User: The target is a GST N-terminal domain-containing protein from Streptomyces, possibly just one domain of it, and the binder is an 83-residue minibinder.

Target sequence: MSHTVLPRTPLPRTGPAPAPRGRIGAGFSPVPHRYHLYLRAGCPRSRRITGALAELGLARAVTATVLGADPRAADHGALRLAYEATGHHFDGALTVPALVDTWSGRVVSDHTPDILDDLRFLAAHPAFRTGS

Starting binder: GRRVRVEAGPLRLRIVGDGEEIDLPPITEEELRALSRRDLEIYMRYLERQRRRARELGLSSPEVERAFDEMMREVSRELRRLA

The two are predicted to dock like this:
Amino acid sequence: MSHTVLPRTPLPRTGPAPAPRGRIGAGFSPVPHRYHLYLRAGCPRSRRITGALAELGLARAVTATVLGADPRAADHGALRLAYEATGHHFDGALTVPALVDTWSGRVVSDHTPDILDDLRFLAAHPAFRTGS
Amino acid sequence: GRRVRVEAGPLRLRIVGDGEEIDLPPITEEELRALSRRDLEIYMRYLERQRRRARELGLSSPEVERAFDEMMREVSRELRRLA
């Protein structure tokens, strides 16, 4: 599969694009209602994230979609577009959990430990406290 | 005409009409001032895309356009402050 201009700054010469490992607080600002999670039923990592959203009181400030089974559905299409916008070449797999920046349409991270740490960072941030 | 409902306020815009919706969640002035130049640029482009989307979906109106103008003015003001 060839890619012409994608931020054609040549990456990286060759090889597949690296997995997204962005962090909130390092290039992604902690803003309520900016981030969205893609999750999957029956996925232990997704359950950890759902639990963290509830425990941290973030359910209103960070939205989530649980992907259904149909890969042609709009929810899968939206996640695919986010990976494509990040420079991640889609090869038929949509890694979840995935944290997406709705402002840029890009995936911040699909690494669950980093996502959990970033959720804790958001919950501690003044902008995410009621009344701030 | 169709019914299009608009919620507009300080840095907030929600437009609903006949199965279509654009919902720009609120952002406070304090939050906007705390953004980096890069994030302000990203947010400006996000606003531009949402304005275009409103036009494409037939949800635009003078009220909607003014709301986007006001939001974009605030973002531009912050970008100038950081220049």

Where does the binder sit?

Reply: On a site made mostly of loops, around target residues Ser29 to Arg34 and Trp103. The structures are computed, and every statement about binding is a prediction from a modeled interface, not a measurement.

The binder surrounds target Trp103 with Ile27 and Leu35 from its loops and Ile42, Tyr43 and Tyr46 from helix 2, while its Arg49 hydrogen-bonds to that tryptophan's backbone. Ile42 also meets target Ser104. Binder Asp39 forms a hydrogen bond with target Ser29 and a salt bridge with target Arg34, and binder Pro25 rests against target His33. This design is the baseline until a mutant improves on it.

User: What happens on changing the binder's Asp39 to Ser and Tyr46 to Glu?

Reply: Predicted binding is much weaker. The mutant has no reliable placement, so its contacts are unknown. Serine cannot keep the salt bridge to target Arg34, and glutamate puts a charge where a ring lay against target Trp103. Either could be responsible.

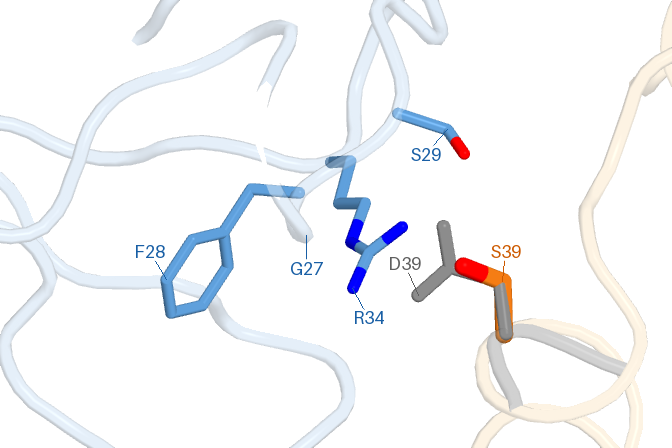
Asp39 to Ser is overlaid on the baseline pose near target Gly27, Phe28, Ser29 and Arg34, with the old side chain gray, the new one orange and target residues blue. Each close-up shows one of several predicted models, with close polar atoms joined by dashes; a bond that most other predictions lack is treated as absent in the text.

User: How about Leu35 to Met with Tyr43 to Asp?

Reply: This also gives much weaker predicted binding, with no dependable bound structure. Both original residues lie against target Trp103. Methionine stays hydrophobic, so the small, charged aspartate is the likelier problem, though the changes are not separated.

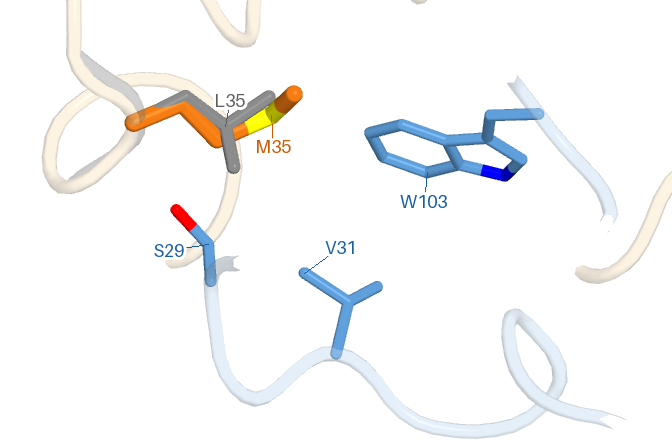
Leu35 to Met is overlaid on the baseline pose beside target Ser29, Val31 and Trp103.

User: And Ser36 to Asn, Tyr43 to Lys and Tyr46 to Trp?

Reply: Binding is predicted to be far weaker. Asn36 grazes target Ser29 from a loop position that had no steady contact, and Lys43 and Trp46 still meet target Trp103, as the tyrosines did. The contacts alone do not explain the loss.

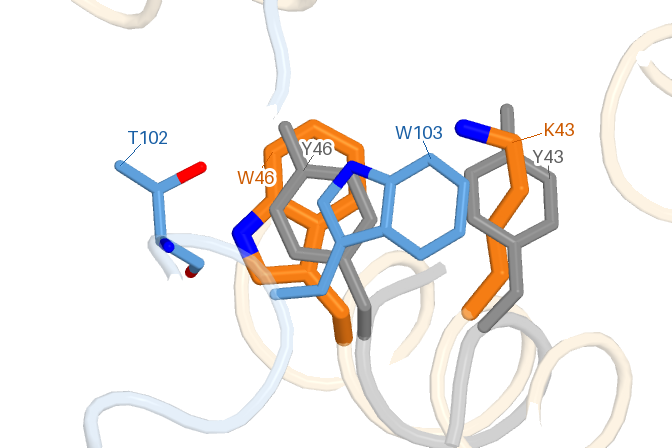
Tyr46 to Trp and Tyr43 to Lys are shown with target Thr102 and Trp103.

User: What about Asp23 to Asn, Glu31 to Thr and Glu74 to Ala?

Reply: Predicted binding is stronger, and all three changes enter the baseline. In helix 1, Glu31 only brushed target Pro32 and Ala127, whereas Thr31 sits against target Val31. A short, branched side chain with a methyl group plausibly suits that nonpolar neighbor better. Positions 23 in strand 3 and 74 in helix 3 have no steady target contact before or after, but removing their charges may contribute too.

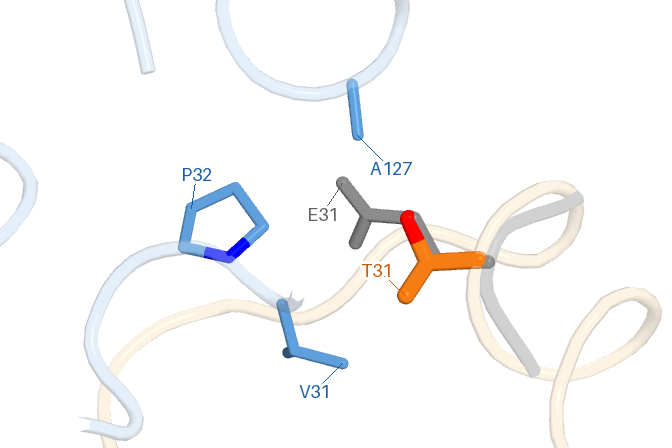
Glu31 to Thr is shown with target Val31, Pro32 and Ala127.

User: What do Thr31 to Phe, Leu35 to Trp and Asp39 to Trp do?

Reply: They make predicted binding much weaker, and the binder's position becomes uncertain. Large rings may crowd the places where Thr31 met target Val31 and Leu35 met target Trp103. Trp39 also lacks the charge that paired with target Arg34.

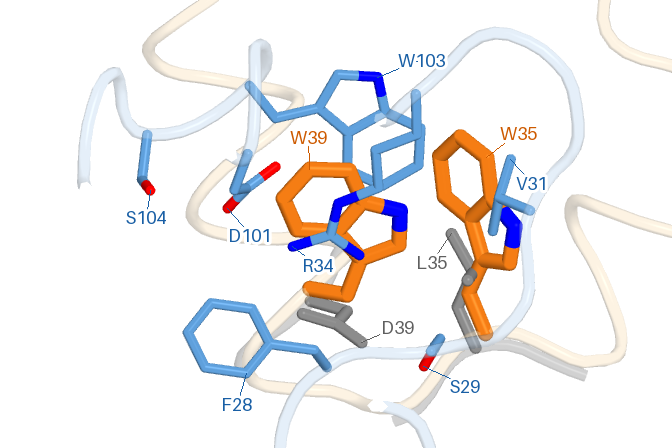
Asp39 to Trp and Leu35 to Trp are overlaid on the baseline pose near target Ser29, Val31, Arg34 and Trp103.

User: Suppose the changes are Leu35 to Phe, Ile42 to Gly and Arg49 to Ala.

Reply: Much weaker binding is expected, and no trustworthy arrangement emerges. Glycine removes the side chain that met target Trp103 and Ser104 and may loosen helix 2. Alanine cannot supply arginine's hydrogen bond, and phenylalanine adds bulk beside that tryptophan. Their separate costs are unknown.

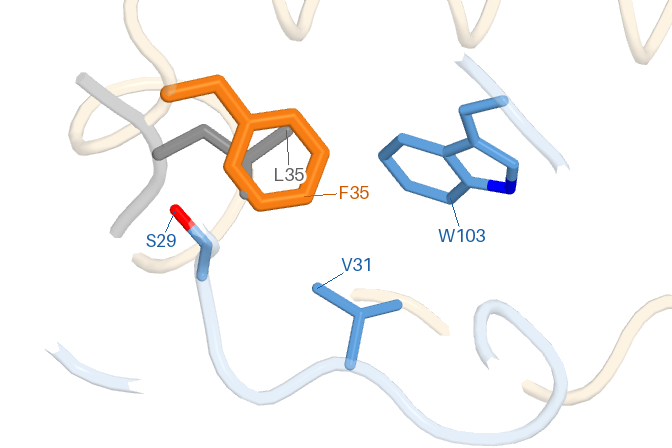
Leu35 to Phe is shown with target Ser29, Val31 and Trp103.

User: How does a mutant with Thr31 to Glu, Tyr46 to Pro and Arg49 to Gln fare?

Reply: Its predicted binding is far weaker, and it cannot be placed with confidence. Proline removes a ring from beside target Trp103 and probably distorts helix 2. The other changes put at risk the contact with target Val31 and the bond to the target backbone.

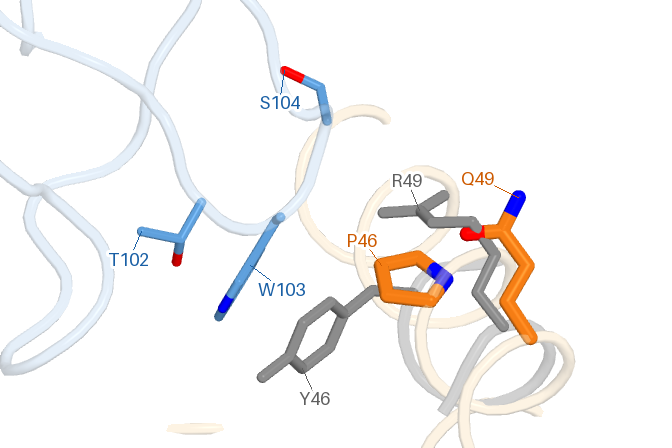
Tyr46 to Pro and Arg49 to Gln are overlaid on the baseline pose near target Thr102, Trp103 and Ser104.

User: And Asp39 to Gln with Tyr43 to Phe?

Reply: The prediction is weaker binding. Gln39 hydrogen-bonds to target Arg34 and touches target Ser29, but the salt bridge and the hydrogen bond to the serine are gone. Phe43 keeps the contact with target Trp103. Losing the charge pair is a plausible cause, although the missing tyrosine hydroxyl may also matter.

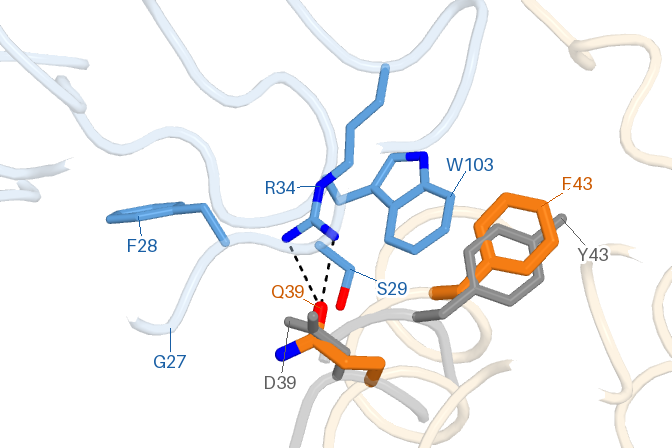
Asp39 to Gln and Tyr43 to Phe are shown with target Ser29, Arg34 and Trp103.

User: What about Ile27 to Val and Thr31 to Glu?

Reply: Modeled binding is weaker. Valine, one carbon smaller, only skims target Trp103, and Glu31 trades the fit against target Val31 for glancing contacts with target Pro32 and Ala127. Both changes reduce nonpolar packing, which probably explains the decline.

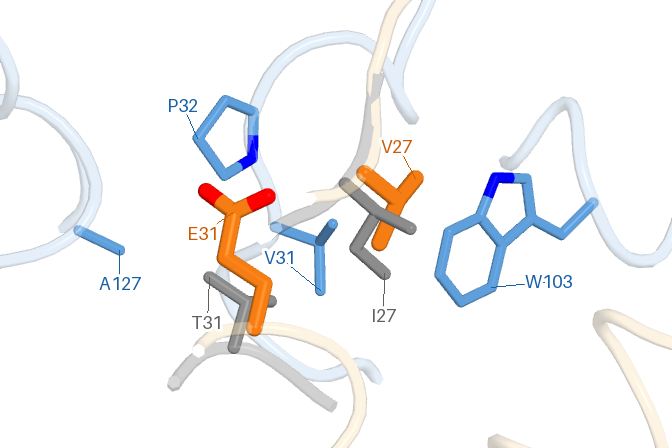
Thr31 to Glu and Ile27 to Val are shown with target Val31, Pro32, Trp103 and Ala127.

User: What follows from Glu20 to Arg, Pro25 to Met and Tyr43 to Phe?

Reply: Weaker predicted binding, for no reason evident in the contacts. Position 20 in strand 3 still has no steady partner on the target, Met25 takes over against target His33, and Phe43 stays on target Trp103. Proline's rigidity or tyrosine's hydroxyl might be missed.

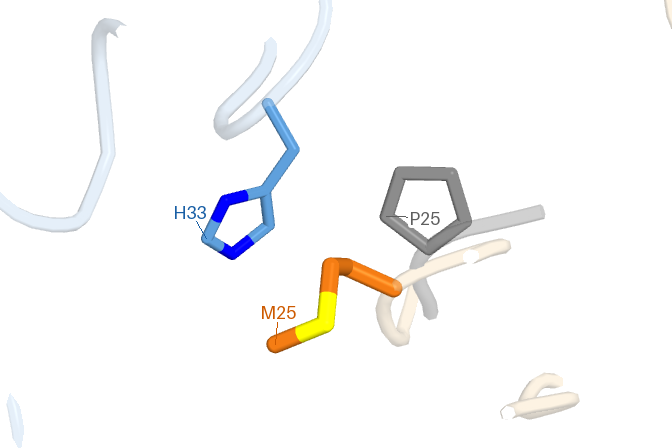
Pro25 to Met is shown with target His33.

User: How about Ile42 to Val, Tyr43 to His and Tyr46 to Ile?

Reply: Computed binding is much weaker, with no reliable docked structure. Each change shrinks a helix 2 side chain that lay against target Trp103, and histidine is more polar as well. Together they may cover its indole ring too poorly.

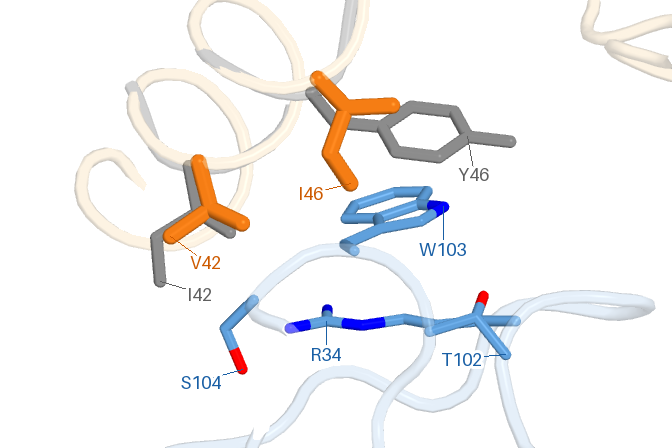
Ile42 to Val and Tyr46 to Ile are overlaid on the baseline pose near target Arg34, Thr102, Trp103 and Ser104.

User: And Ile27 to Lys, Ile42 to Met and Arg49 to Lys?

Reply: This mutant is predicted to bind much more weakly. Lys27 still meets target Trp103, though it brings a charge to a nonpolar cluster, and Met42 retains target Trp103 and Ser104. Lys49 loses the bond to the target backbone, suggesting that positive charge alone does not replace arginine's reach and geometry. The unchanged binder Thr31 also comes away from target Val31.

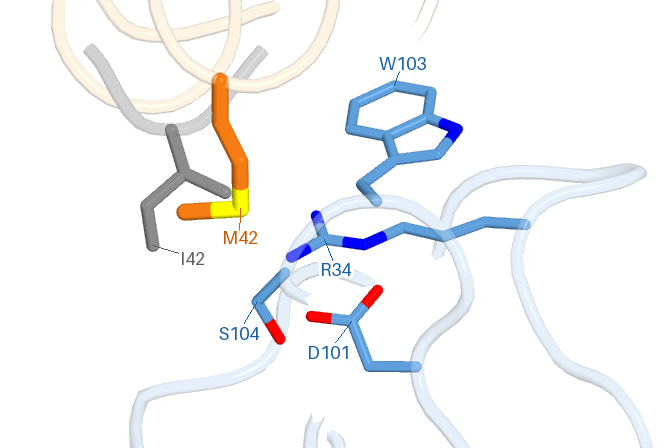
Ile42 to Met is shown with target Arg34, Asp101, Trp103 and Ser104.

User: What do Pro25 to Glu, Tyr43 to Phe and Arg49 to Asn give?

Reply: Far weaker predicted binding. Glu25 and Phe43 keep the contacts with target His33 and Trp103, respectively, but Asn49 loses the backbone hydrogen bond, probably because it is too short. That fits a role for Arg49 without isolating it.

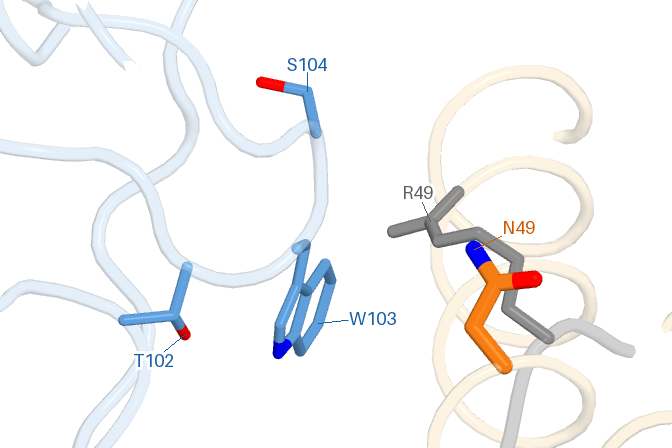
Arg49 to Asn is shown with target Thr102, Trp103 and Ser104.

User: What about Ile42 to Phe, Tyr43 to His and Tyr46 to Arg?

Reply: Binding is expected to be much weaker, and the bound arrangement is unresolved. All three original residues lined target Trp103. Phenylalanine may be too bulky at 42, while histidine and arginine make that lining more polar.

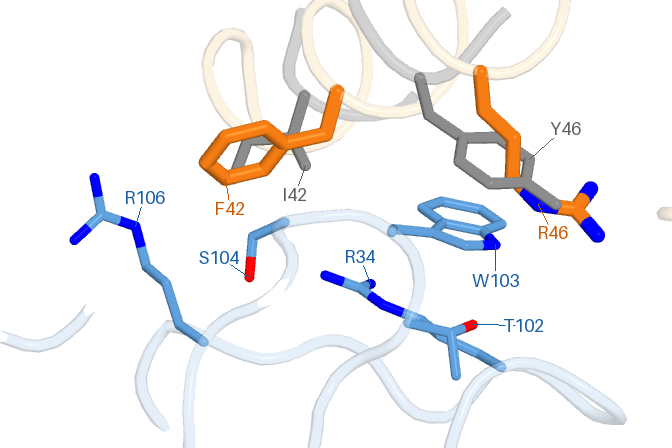
Ile42 to Phe and Tyr46 to Arg are overlaid on the baseline pose near target Arg34, Thr102, Trp103, Ser104 and Arg106.

User: And Ile22 to Val with Leu24 to Ile?

Reply: The pair gives stronger predicted binding and joins the baseline. Neither strand 3 position steadily touches the target before or after, so direct contacts do not explain it. Side chains branched at the beta carbon suit strands, and these may subtly reposition the following loop. In this model, binder Pro26 lies against target His33, and binder Tyr46 reaches target Thr102 as well as Trp103.

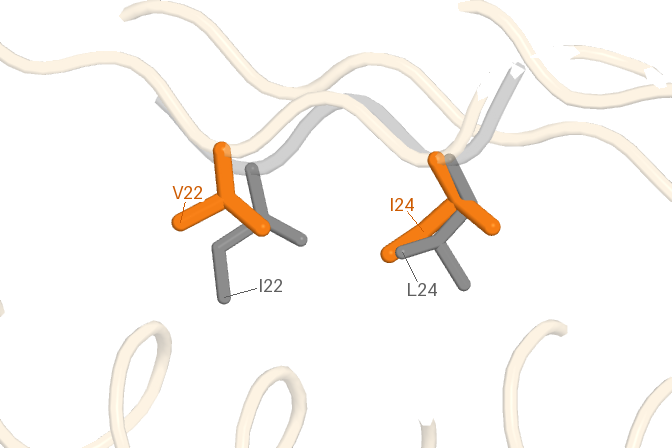
Ile22 to Val and Leu24 to Ile are shown, with no target residue close enough to draw.

User: How do Leu35 to Tyr and Tyr46 to Trp compare with that baseline?

Reply: Predicted binding becomes much weaker. Tyr35 adds target Val31 to its contact with target Trp103, while Trp46 keeps that tryptophan but loses target Thr102. Elsewhere, binder Pro26, Ile27 and Thr31 separate from target His33, Trp103 and Val31, respectively. The larger rings may be pushing that stretch of the binder away.

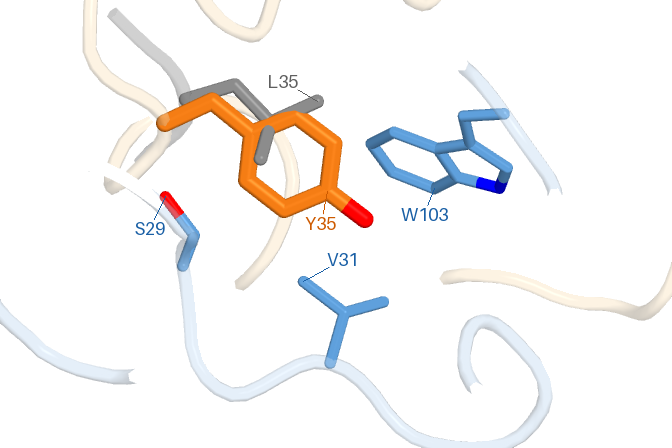
Leu35 to Tyr is shown with target Ser29, Val31 and Trp103.

User: What about Leu35 to Phe with Ile42 to Ala?

Reply: Here too, modeled binding is far weaker. Phe35 reaches target Val31 as well as Trp103, and Ala42 keeps target Trp103 but loses Ser104. Binder Arg49 gains a hydrogen bond to the backbone of target Thr102, yet binder Pro26, Ile27 and Thr31 lose the same contacts as in the previous mutant. The repetition suggests that a ring at 35 displaces its neighbors, although Ala42 may share the blame.

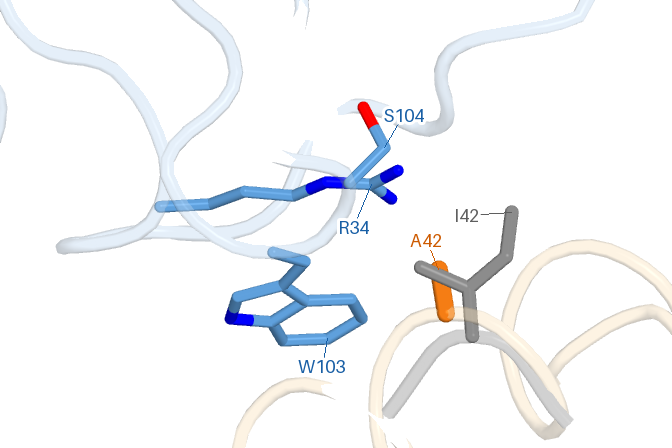
Ile42 to Ala is shown with target Arg34, Trp103 and Ser104.

User: Which design comes out best overall?

Reply: The one carrying Ile22 to Val, Asp23 to Asn, Leu24 to Ile, Glu31 to Thr and Glu74 to Ala. Its predicted binding is much stronger than the starting design's, and its interface is modeled with confidence.

Final binder: GRRVRVEAGPLRLRIVGDGEEVNIPPITEETLRALSRRDLEIYMRYLERQRRRARELGLSSPEVERAFDEMMRAVSRELRRLA

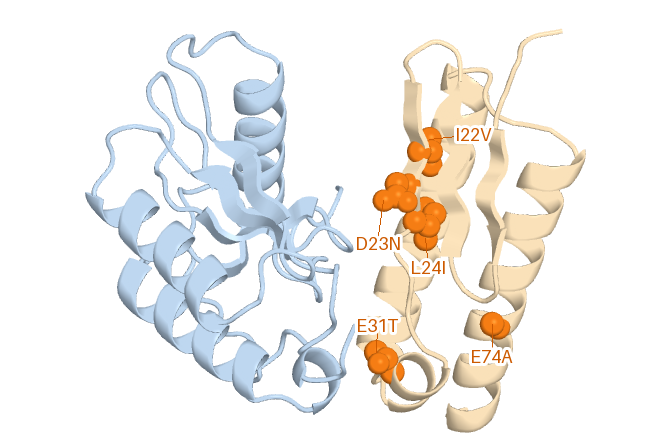
The whole final complex has the target in pale blue and the binder in pale orange, with side chains that differ from the start as orange spheres.

User: So what does this target want from a binder?

Reply: The predictions favor a close-fitting, largely nonpolar pocket for target Trp103, built from aliphatic Ile27, Leu35 and Ile42 and aromatic Tyr43 and Tyr46. Around it, they favor aspartate at binder position 39 for target Ser29 and Arg34, arginine at 49 for the backbone of target Trp103, a compact threonine at 31 for target Val31, and prolines at 25 and 26 against target His33. Conservative changes in the strand away from the interface can also help.

They disfavor charges or smaller side chains in the pocket, rings at 35, glycine or proline in helix 2, and replacing Asp39 or Arg49. Every mutant combines changes, so these preferences for individual positions remain inferences.